# Fitting an antibody to a patch of greasy and charged strands

A surface that mixes hydrophobic and charged side chains poses an awkward chemical problem. A binder has to cover the greasy parts, yet any charge it takes out of water needs a new partner. The site here was such a patch, made of strands and loops on an RND efflux pump membrane fusion protein barrel-sandwich domain-containing protein from Bacteroidota.

Target sequence: MKELILIVEIIFLETARESFNFPINNSIRLSFWIPNDVISTFSEIQVQNKNIDIGKTEIVKINLVERDFLVNRIKKGVEFRIGIFPKEVALGKVLEVQSN

Starting antibody Fv: VH: EVQLVQSGAEVKKPGSSVKVSCKASGYTLRISYSSWVRQAPGQGLEWMGVINLDSGTANYAQKFQGRVTITADESTSTAYMELSSLRSEDTAVYYCAREGLFRVGYFSYWGQGTLVTVSS VL: NFMLTQPHSVSESPGKTVTISCTRSSGNIDNYFVQWYQQRPGSAPTTVIYEDDKRPSGVPDRFSGSIDSSSNSASLTISGLKTEDEADYYCQSSNLERGIYVFGGGTKLTVL

Here is the predicted structure of the unmutated complex.
């Protein structure tokens, strides 16, 4: 199973208050999907040495499981959603892609 | 429209320090990164470091590690760059540059530049 | 860390097209954004291309950016050259995992 390491901009939405206490200061696992997709994958959002507040844009690292529907689709500039599929709790944009 | 206004030109002696300010106006950010870039006479642009204005966390280019300190005052939307142990080769124009929301990784806004002259 | 390498100078006549290259020394350029800045004498730099190929508002469409994966390089192309395009041009990229930004050495464009 291939993993991608992404450096992303992320912003948590007010809907995230239903699932999390802010600021978030521990790594969390949530669903990752591209807008309009009907399927998601697993991701881990790395929060080491940071406090992530609701409504503030942060640069974070995401470990992503590259399922078949994502092959060749995850590139710099791609916008994505984070949450409990299909409920969004964060918006994001891929800035840089690292290979394992 | 965002404007970055820097403090005025300075003349410094070798071994001293300089602190340059950069104030933003017309700027609404949920998060903001502020970089400092210098340019010696006739030379290219050289990135010095960046600060996250909200967290106060800074990263510096290896060349300046130990001599540069970048700080910020979020309440006034002002970033500061202090360079210590000045030498003649630190004579340069110092620019502040800021990134925008969902435009991280590039410098959307530039200050007018601050000339720092280091002479004996 | 990495370097961005640009030609020191290029020149071309008004109305013609010029291309300025920017080669990344390490890391696959497809994984990192490239920006281009124009700097006229005595002025602060201004962005002409961001995120590889996008133009800020007010930048004419004769400015374009591209990526060549095989040479690990980016290019700035200026068509229909005008005398006001005479300036220094810098590429810039990053490694955000390490929190670093790098400028190329700069290219002096002369419009003859």
């Amino acid at each position: 199973m291939k993993e991608l390491i992404l450096i992303v901009e992320i912003i948590f939405l007010e809907t995230a208050r239903e699932s999390f206490n802010f600021p978030i200061n521990n790594s969390i696992r949530l669903s990752f999907w591209i807008p309009n997709d009907v399927i998601s994958t697993f991701s881990e959002i790395q929060v080491q040495n940071k406090n992530i507040d609701i409504g503030k844009t942060e640069i974070v690292k995401i470990n992503l499981v590259e399922r078949d529907f994502l092959v060749n689709r995850i590139k710099k500039g791609v916008e994505f959603r984070i949450g409990i599929f299909p409920k969004e709790v964060a918006l994001g944009k891929v800035l840089e892609v690292q290979s394992n | 429209e965002v404007q970055l206004v820097q403090s005025g030109a300075e003349v410094k002696k070798p071994g001293s320090s300089v602190k340059v300010s950069c104030k933003a106006s017309g700027y609404t950010l949920r998060i903001s990164y502020s970089s400092w870039v210098r340019q010696a006479p006739g030379q290219g642009l050289e990135w010095m470091g960046v600060i996250n204005l909200d967290s106060g966390t800074a990263n510096y280019a290896q060349k300046f590690q130990g001599r540069v300190t970048i700080t910020a005052d979020e309440s006034t939307s002002t970033a500061y760059m202090e360079l210590s142990s000045l030498r003649s080769e630190d004579t340069a124009v110092y620019y502040c540059a800021r990134e925008g929301l969902f435009r991280v990784g590039y410098f959307s806004y530039w200050g007018q530049g601050t000339l720092v002259t280091v002479s004996s | 860390n990495f370097m961005l390498t640009q030609p020191h100078s290029v020149s071309e006549s008004p109305g013609k097209t010029v291309t300025i290259s920017c080669t990344r020394s390490s890391g696959n350029i497809d994984n990192y954004f490239v920006q281009w800045y124009q700097q006229r004498p005595g002025s602060a730099p201004t962005t002409v291309i961001y995120e590889d190929d996008k133009r800020p508002s007010g930048v004419p469409d004769r400015f374009s950016g591209s990526i060549d994966s095989s040479s690990n390089s980016a290019s700035l192309t200026i068509s229909g050259l005008k005398t006001e395009d005479e300036a220094d041009y810098y590429c810039q990229s990053s490694n955000l995992e390490r929190g670093i930004y790098v400028f190329g050495g700069g290219t002096k464009l002369t419009v003859l």

Every structure and outcome below was computed, so each is a plausible guess and none is a measurement. A script chose the swaps, always applying them to the best design so far. Binder residues are labelled heavy or light and numbered sequentially along each chain, while residues without a chain label belong to the target.

In the starting model, the third heavy-chain loop lay against E9, I11, I59 and L95. The light chain covered K76 and the strand around E96, with salt bridges from light E51 to K93 and from light D52 to K76.

## Round 1: heavy R30K and light F33Y

Heavy R30 grazed G55, K56 and T57, while light F33 rested against K76, G77 and L95. Following these swaps, the target was predicted to be bound less well than by the starting design.

Heavy K30 made no lasting contact. Light Y33 gained a hydrogen bond to the G77 backbone, but heavy Y33 and heavy V104 lost packing, and light K54 came near the similarly positive K93. The new bond may have come at the price of a shifted fit.

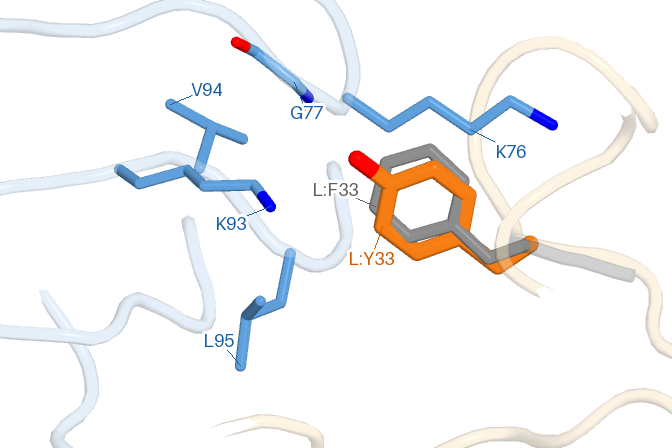
Light F33Y beside target K76, G77 and L95, with the old side chain gray, the new one orange and the target's residues blue. In every panel, a dashed line is a polar contact in that particular model; the discussion ignores those that don't recur across predictions.

## Round 2: heavy F102R and light E97W

Heavy F102 leaned on I11 and hydrogen-bonded to K93 through its backbone. Light E97 touched I7 and formed a salt bridge with K61. For predicted binding, the pair was very harmful.

Heavy R102 only skimmed the target, and light W97 lay against I7, K61 and Q98 with no charge to offer the lysine. Losing a hydrophobic contact and a salt bridge together probably contributed.

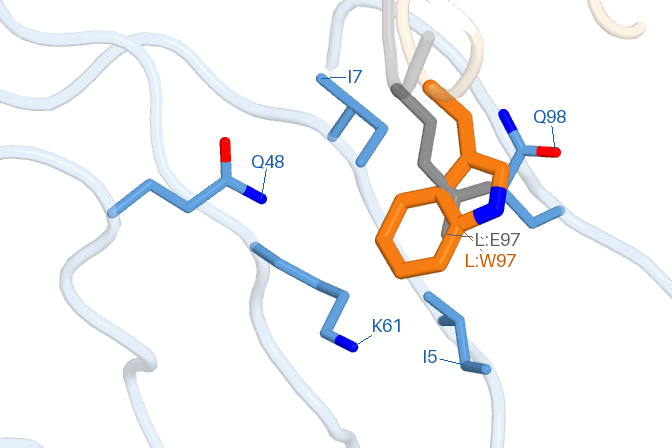
Light E97W with target I7, K61 and Q98.

## Round 3: heavy F102L and light D30E

This round replaced the heavy F102 ring beside I11 with leucine and lengthened light D30, which brushed K76. Edited this way, the binder was expected to bind about as strongly, and the starting design stayed.

Heavy L102 lost its hold on I11 and K93, while light E30 remained marginal. Either the ring's contacts were dispensable or the glutamate made up for them.

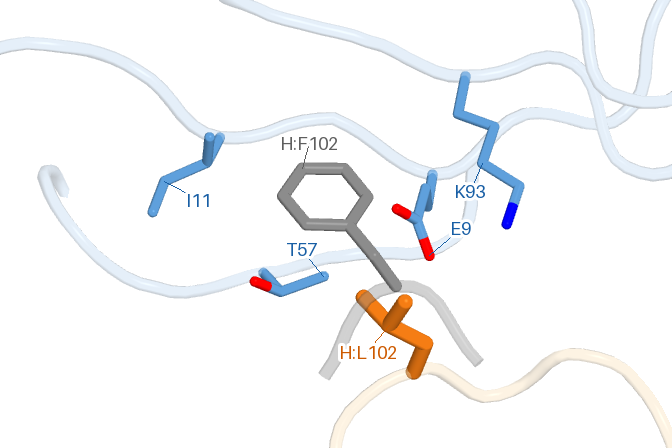
Heavy F102L with target E9, I11, T57 and K93.

## Round 4: light Y32I and light L96V

Light Y32 lay against E96 and hydrogen-bonded to Q98 and, through its backbone, K76. Light L96 covered I7, L95 and E96, with a backbone hydrogen bond to E96. The computed verdict was greatly weakened binding.

The variant could not be placed reliably on the target. Both replacements are smaller and branch close to the backbone, so they may have failed to reach across the strand.

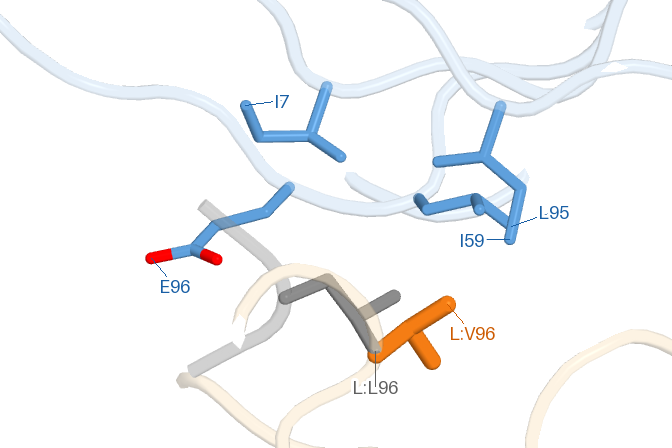
Light L96V with target I7, L95 and E96.

## Round 5: heavy V104I and light F33H

Heavy V104 nestled among E9, I59 and L95, its backbone hydrogen-bonded to E9. Light F33 spanned K76, G77 and L95. Against the best design so far, the swaps were predicted to leave a poorer binder.

Heavy I104 kept the packing but lost the hydrogen bond, and light H33 held only K76. The smaller, more polar ring was probably a worse partner for greasy L95.

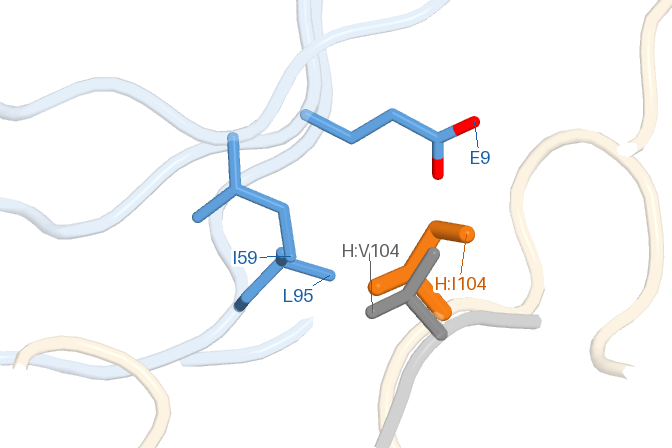
Heavy V104I with target E9, I59 and L95.

## Round 6: heavy V104W and light Y32H

Heavy V104 sat against E9, I59 and L95, and light Y32 linked K76, E96 and Q98. After these swaps, the target was expected to be held less well.

Heavy W104 kept its neighbours and also reached T57. Light H32 hydrogen-bonded to E96 but let go of Q98, which light E97 picked up. These contacts do not readily explain the decline.

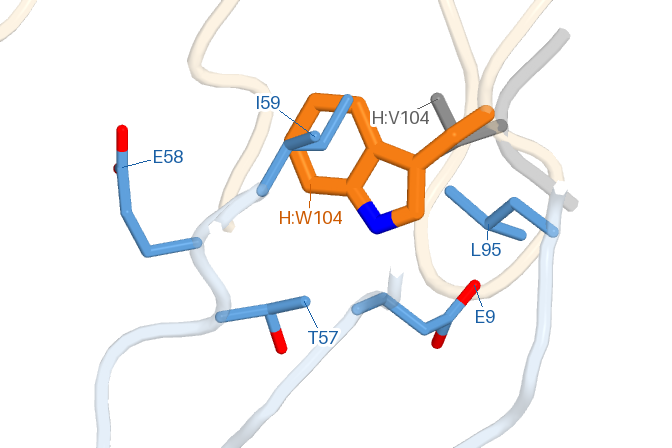
Heavy V104W with target E9, T57, I59 and L95.

## Round 7: heavy I31K, heavy F102R and light Y32N

Heavy I31 had no stable partner, heavy F102 met I11 and K93, and light Y32 covered E96. The combination did severe harm to modelled binding.

No trustworthy arrangement of the complex emerged. Since heavy F102 had been replaced without net cost in round 3, the lost tyrosine or the added positive charges seemed likelier causes than the lost phenylalanine.

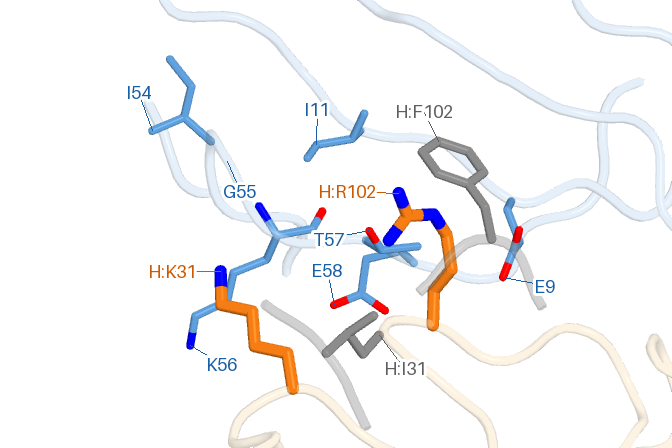
Heavy F102R and heavy I31K, laid onto the earlier design's pose, near target E9, I11, K56 and T57.

## Round 8: heavy R103S and light S94A

Heavy R103 only brushed E9, whereas light S94 hydrogen-bonded to E96. The prediction came back as weakened binding.

Heavy S103 stayed marginal, light A94 had no hydroxyl for E96, and light F33 slipped off G77. Depriving an interface carboxylate of a partner was a plausible cost, as was removing positive charge near E9.

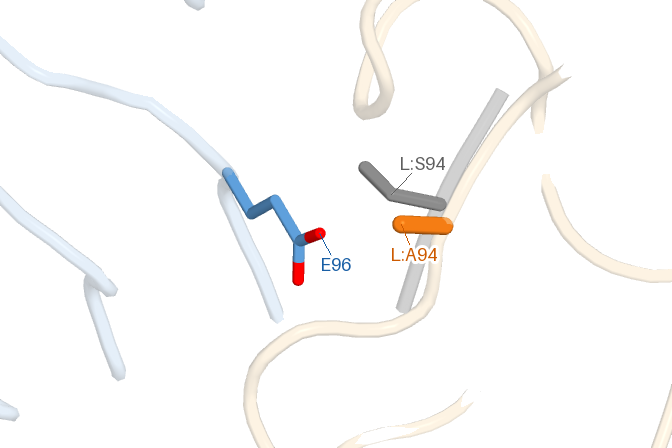
Light S94A beside target E96.

## Round 9: heavy D54N and light D30E

Both aspartates made glancing contact with lysines, heavy D54 with K56 and light D30 with K76. The swaps were predicted to make a better binder, and both were carried forward.

Heavy N54 settled against K56, heavy N52 hydrogen-bonded to E58, and heavy Y33 bonded to the I59 backbone. Light E30 remained peripheral. Removing a negative charge may have let the second heavy-chain loop approach acidic E58, although that swap was never tested alone.

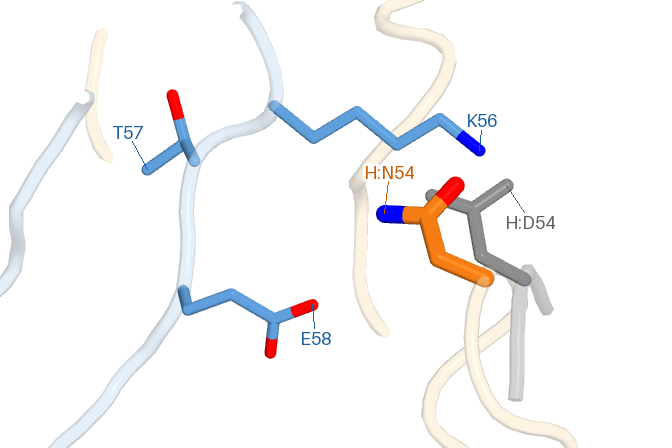
Heavy D54N with target K56, T57 and E58.

## Round 10: light Y32R and light F33T

Between them, these neighbouring rings contacted K76, G77, L95 and E96. Following the swaps, the target was predicted to be bound far worse than by the best design so far.

The model found no convincing placement. A flexible arginine and a short threonine probably could not reproduce the broad, flat surface of the rings.

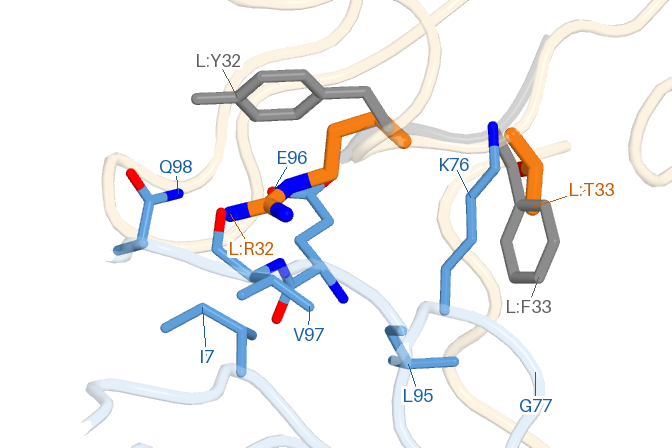
Light Y32R and light F33T, laid onto the earlier design's pose, near target K76, G77, L95 and E96.

## Round 11: light F33Q and light N95K

Light F33 lay over K76, G77 and L95, and light N95 grazed E96. For computed binding, these swaps were very damaging.

The binding geometry became uncertain. Lysine near E96 might look attractive, but any benefit was apparently outweighed, perhaps by the loss of the aromatic ring.

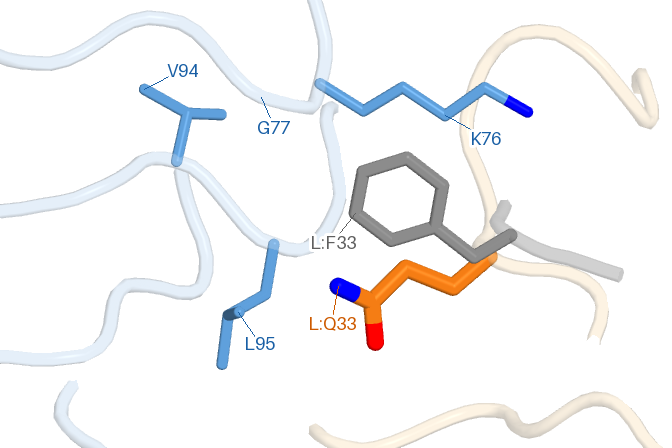
Light F33Q with target K76, G77 and L95.

## Round 12: heavy L101N, light L96K and light E97Y

Heavy L101 skimmed E9, light L96 pressed against L95 and E96, and light E97 touched I7 while pairing with K61. With these swaps, the antibody was expected to bind far less strongly.

There was no dependable complex to inspect. Putting a charge beside L95 was one likely problem, though the three effects could not be separated.

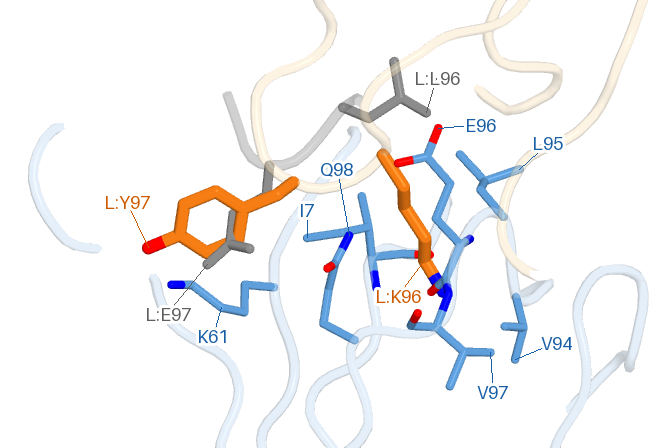
Light L96K and light E97Y, laid onto the earlier design's pose, near target I7, K61, L95 and E96.

## Round 13: heavy I31F and light N31D

Heavy I31 brushed T57. Light N31 rested on V97, and their backbones shared a hydrogen bond. The computed call was weaker binding.

Light D31 preserved those contacts, while heavy F31 found no steady partner and heavy N54 came away from K56. That loss, or the cost of partly shielding an aspartate from water, might explain the result.

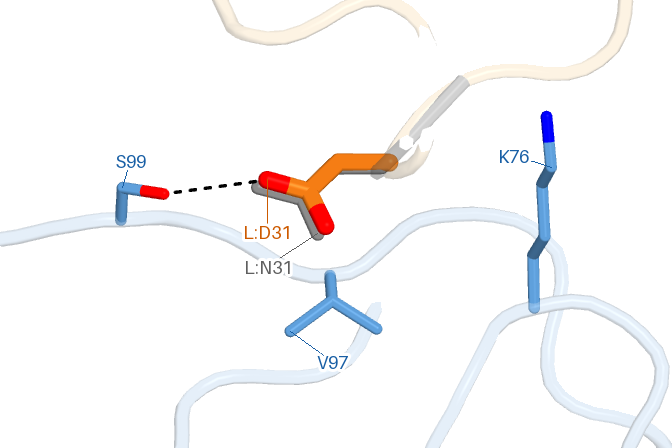
Light N31D with target K76, V97 and S99.

## Round 14: light N31I and light E97F

Light N31 held V97, and light E97 engaged I7 and K61. Compared with the best design so far, this variant was predicted to be a poorer binder.

Light I31 left V97 for E96, and light F97 touched I7 and K61 without a salt bridge. The hydrogen bonds from light I29 to K76 and light S94 to E96 also disappeared. Extra hydrophobic surface apparently could not replace this polar network.

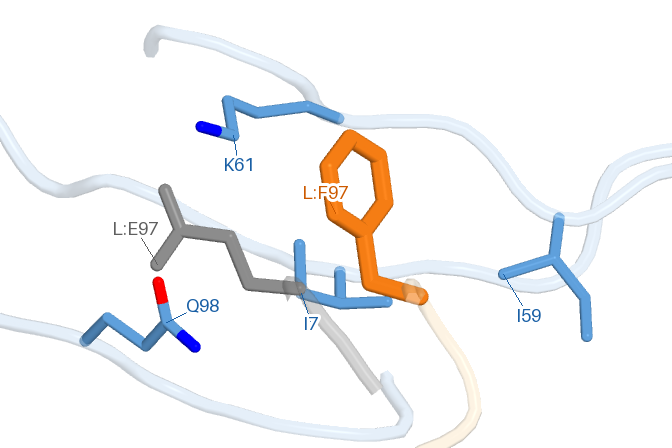
Light E97F with target I7, K61 and Q98.

## Round 15: heavy Y106V, light I29E and light N95R

Heavy Y106 had no lasting target contact, light I29 bonded to K76 through its backbone, and light N95 grazed E96. After the swaps, the target was expected to be bound less well.

Contacts at the swapped positions hardly changed, and heavy F102 gained packing against L91 and G92. However, heavy Y33, light N31 and light S94 lost their hydrogen bonds to I59, V97 and E96 respectively, suggesting an indirect change in loop shape.

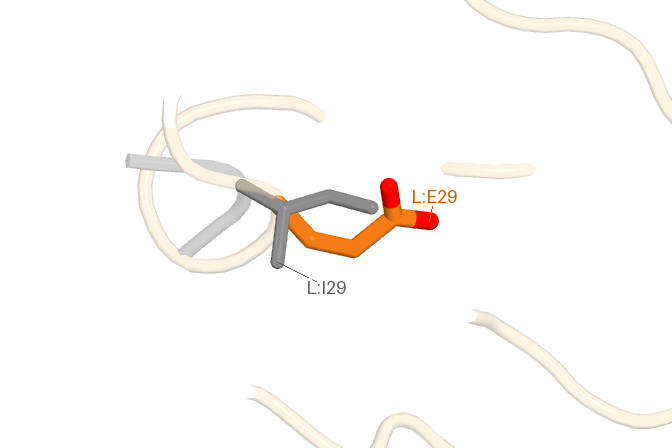
Light I29E, with no target residue close enough to be drawn.

## Round 16: light E30D and light L96G

Light E30, at the fringe of K76, returned to aspartate. Light L96 gave up the side chain that lay against L95 and E96. The pair was highly detrimental to predicted binding.

The antibody had no well-defined position on the target. Because the starting design had accommodated light D30, glycine was the likelier cause: it removes hydrophobic surface and makes a loop more flexible.

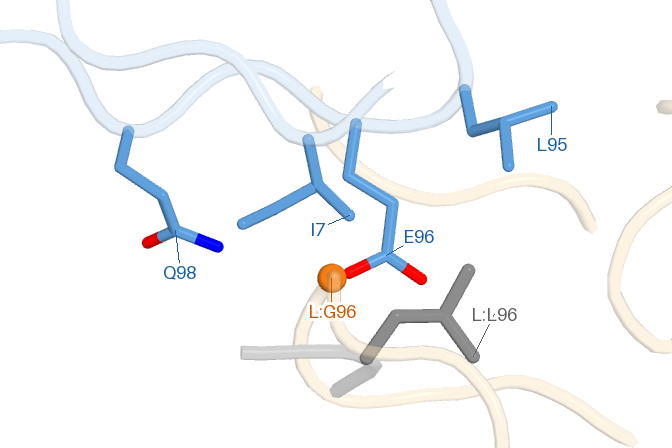
Light L96G, laid onto the earlier design's pose, near target I7, L95 and E96.

## Round 17: heavy G100L, light N95D and light E97A

Heavy G100 made no steady contact, light N95 brushed E96, and light E97 touched I7 and paired with K61. So edited, the binder was predicted to bind more strongly, and all three swaps were kept.

Light A97 retained I7 but gave up the salt bridge, and heavy E74 lost its own bridge to K56. Light D95 even sat near the similarly negative E96. Meanwhile, although heavy L100 stayed off the target, heavy L101 gained packing against T57 and heavy F102 against G92. Replacing glycine may have steadied this loop enough to outweigh the electrostatic costs, but no swap was isolated.

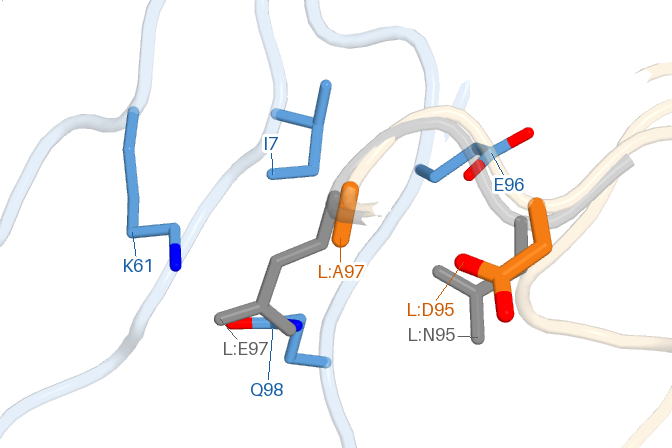
Light E97A and light N95D with target I7, K61, E96 and Q98.

## Round 18: heavy A58I and heavy S108D

Neither heavy A58 nor heavy S108 consistently touched the target. The computed verdict was improved binding, and both swaps were carried forward.

The new side chains also stayed off the target, but other contacts rearranged. Heavy Y33 hydrogen-bonded to E9, heavy S55 met E58, and heavy N54 traded its packing against K56 for a backbone hydrogen bond. Heavy N52 lost its bond to E58, and heavy V104 its packing against E9. The swaps probably acted indirectly, by adjusting how the loops sat.

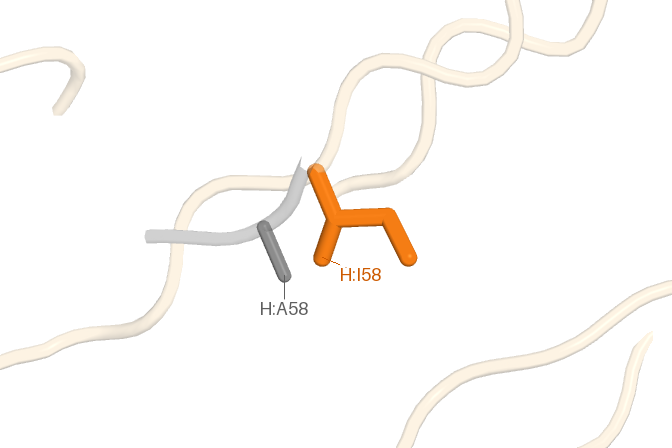
Heavy A58I, with no target residue close enough to be drawn.

## The resulting design

The best design overall came from round 18: VH: EVQLVQSGAEVKKPGSSVKVSCKASGYTLRISYSSWVRQAPGQGLEWMGVINLNSGTINYAQKFQGRVTITADESTSTAYMELSSLRSEDTAVYYCARELLFRVGYFDYWGQGTLVTVSS VL: NFMLTQPHSVSESPGKTVTISCTRSSGNIENYFVQWYQQRPGSAPTTVIYEDDKRPSGVPDRFSGSIDSSSNSASLTISGLKTEDEADYYCQSSDLARGIYVFGGGTKLTVL

It carried heavy D54N, heavy A58I, heavy G100L and heavy S108D, together with light D30E, light N95D and light E97A. It was predicted to bind far better than the start, with a confidently modelled interface.

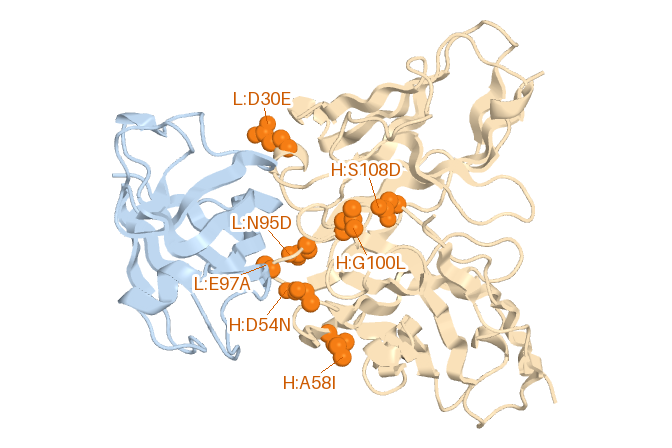
The whole final complex, with the target pale blue, the binder pale orange and the side chains that differ from the start as orange spheres.

## What this target wants

Swaps always came in groups, so preferences at single positions remain inferences. On the light chain, the predictions favored aromatic light Y32 and light F33 over K76, G77 and E96, and hydrophobic light L96 against L95. They also favored keeping the light S94 hydroxyl for E96 and light N31 alongside the V97 backbone. Every variant that altered one of these residues fared worse. The salt bridges from light E51 and light D52 persisted but were never tested.

On the heavy chain, the predictions favored neutral hydrogen-bonding residues, including heavy N54, facing K56, T57 and E58, and compact heavy V104 against I59 and L95. Heavy F102 made broad contact in the final model, though a variant with leucine there had broken even. Positions off the interface also appeared to matter, with heavy I58, heavy L100 and heavy D108 all arriving in predicted gains.

The predictions argued against shrinking or charging the light chain's hydrophobic contacts, enlarging heavy V104, or putting arginine at heavy position 102. At light position 97, they favored the variant with a small alanine over every variant with an aromatic ring, even though it meant giving up the salt bridge to K61.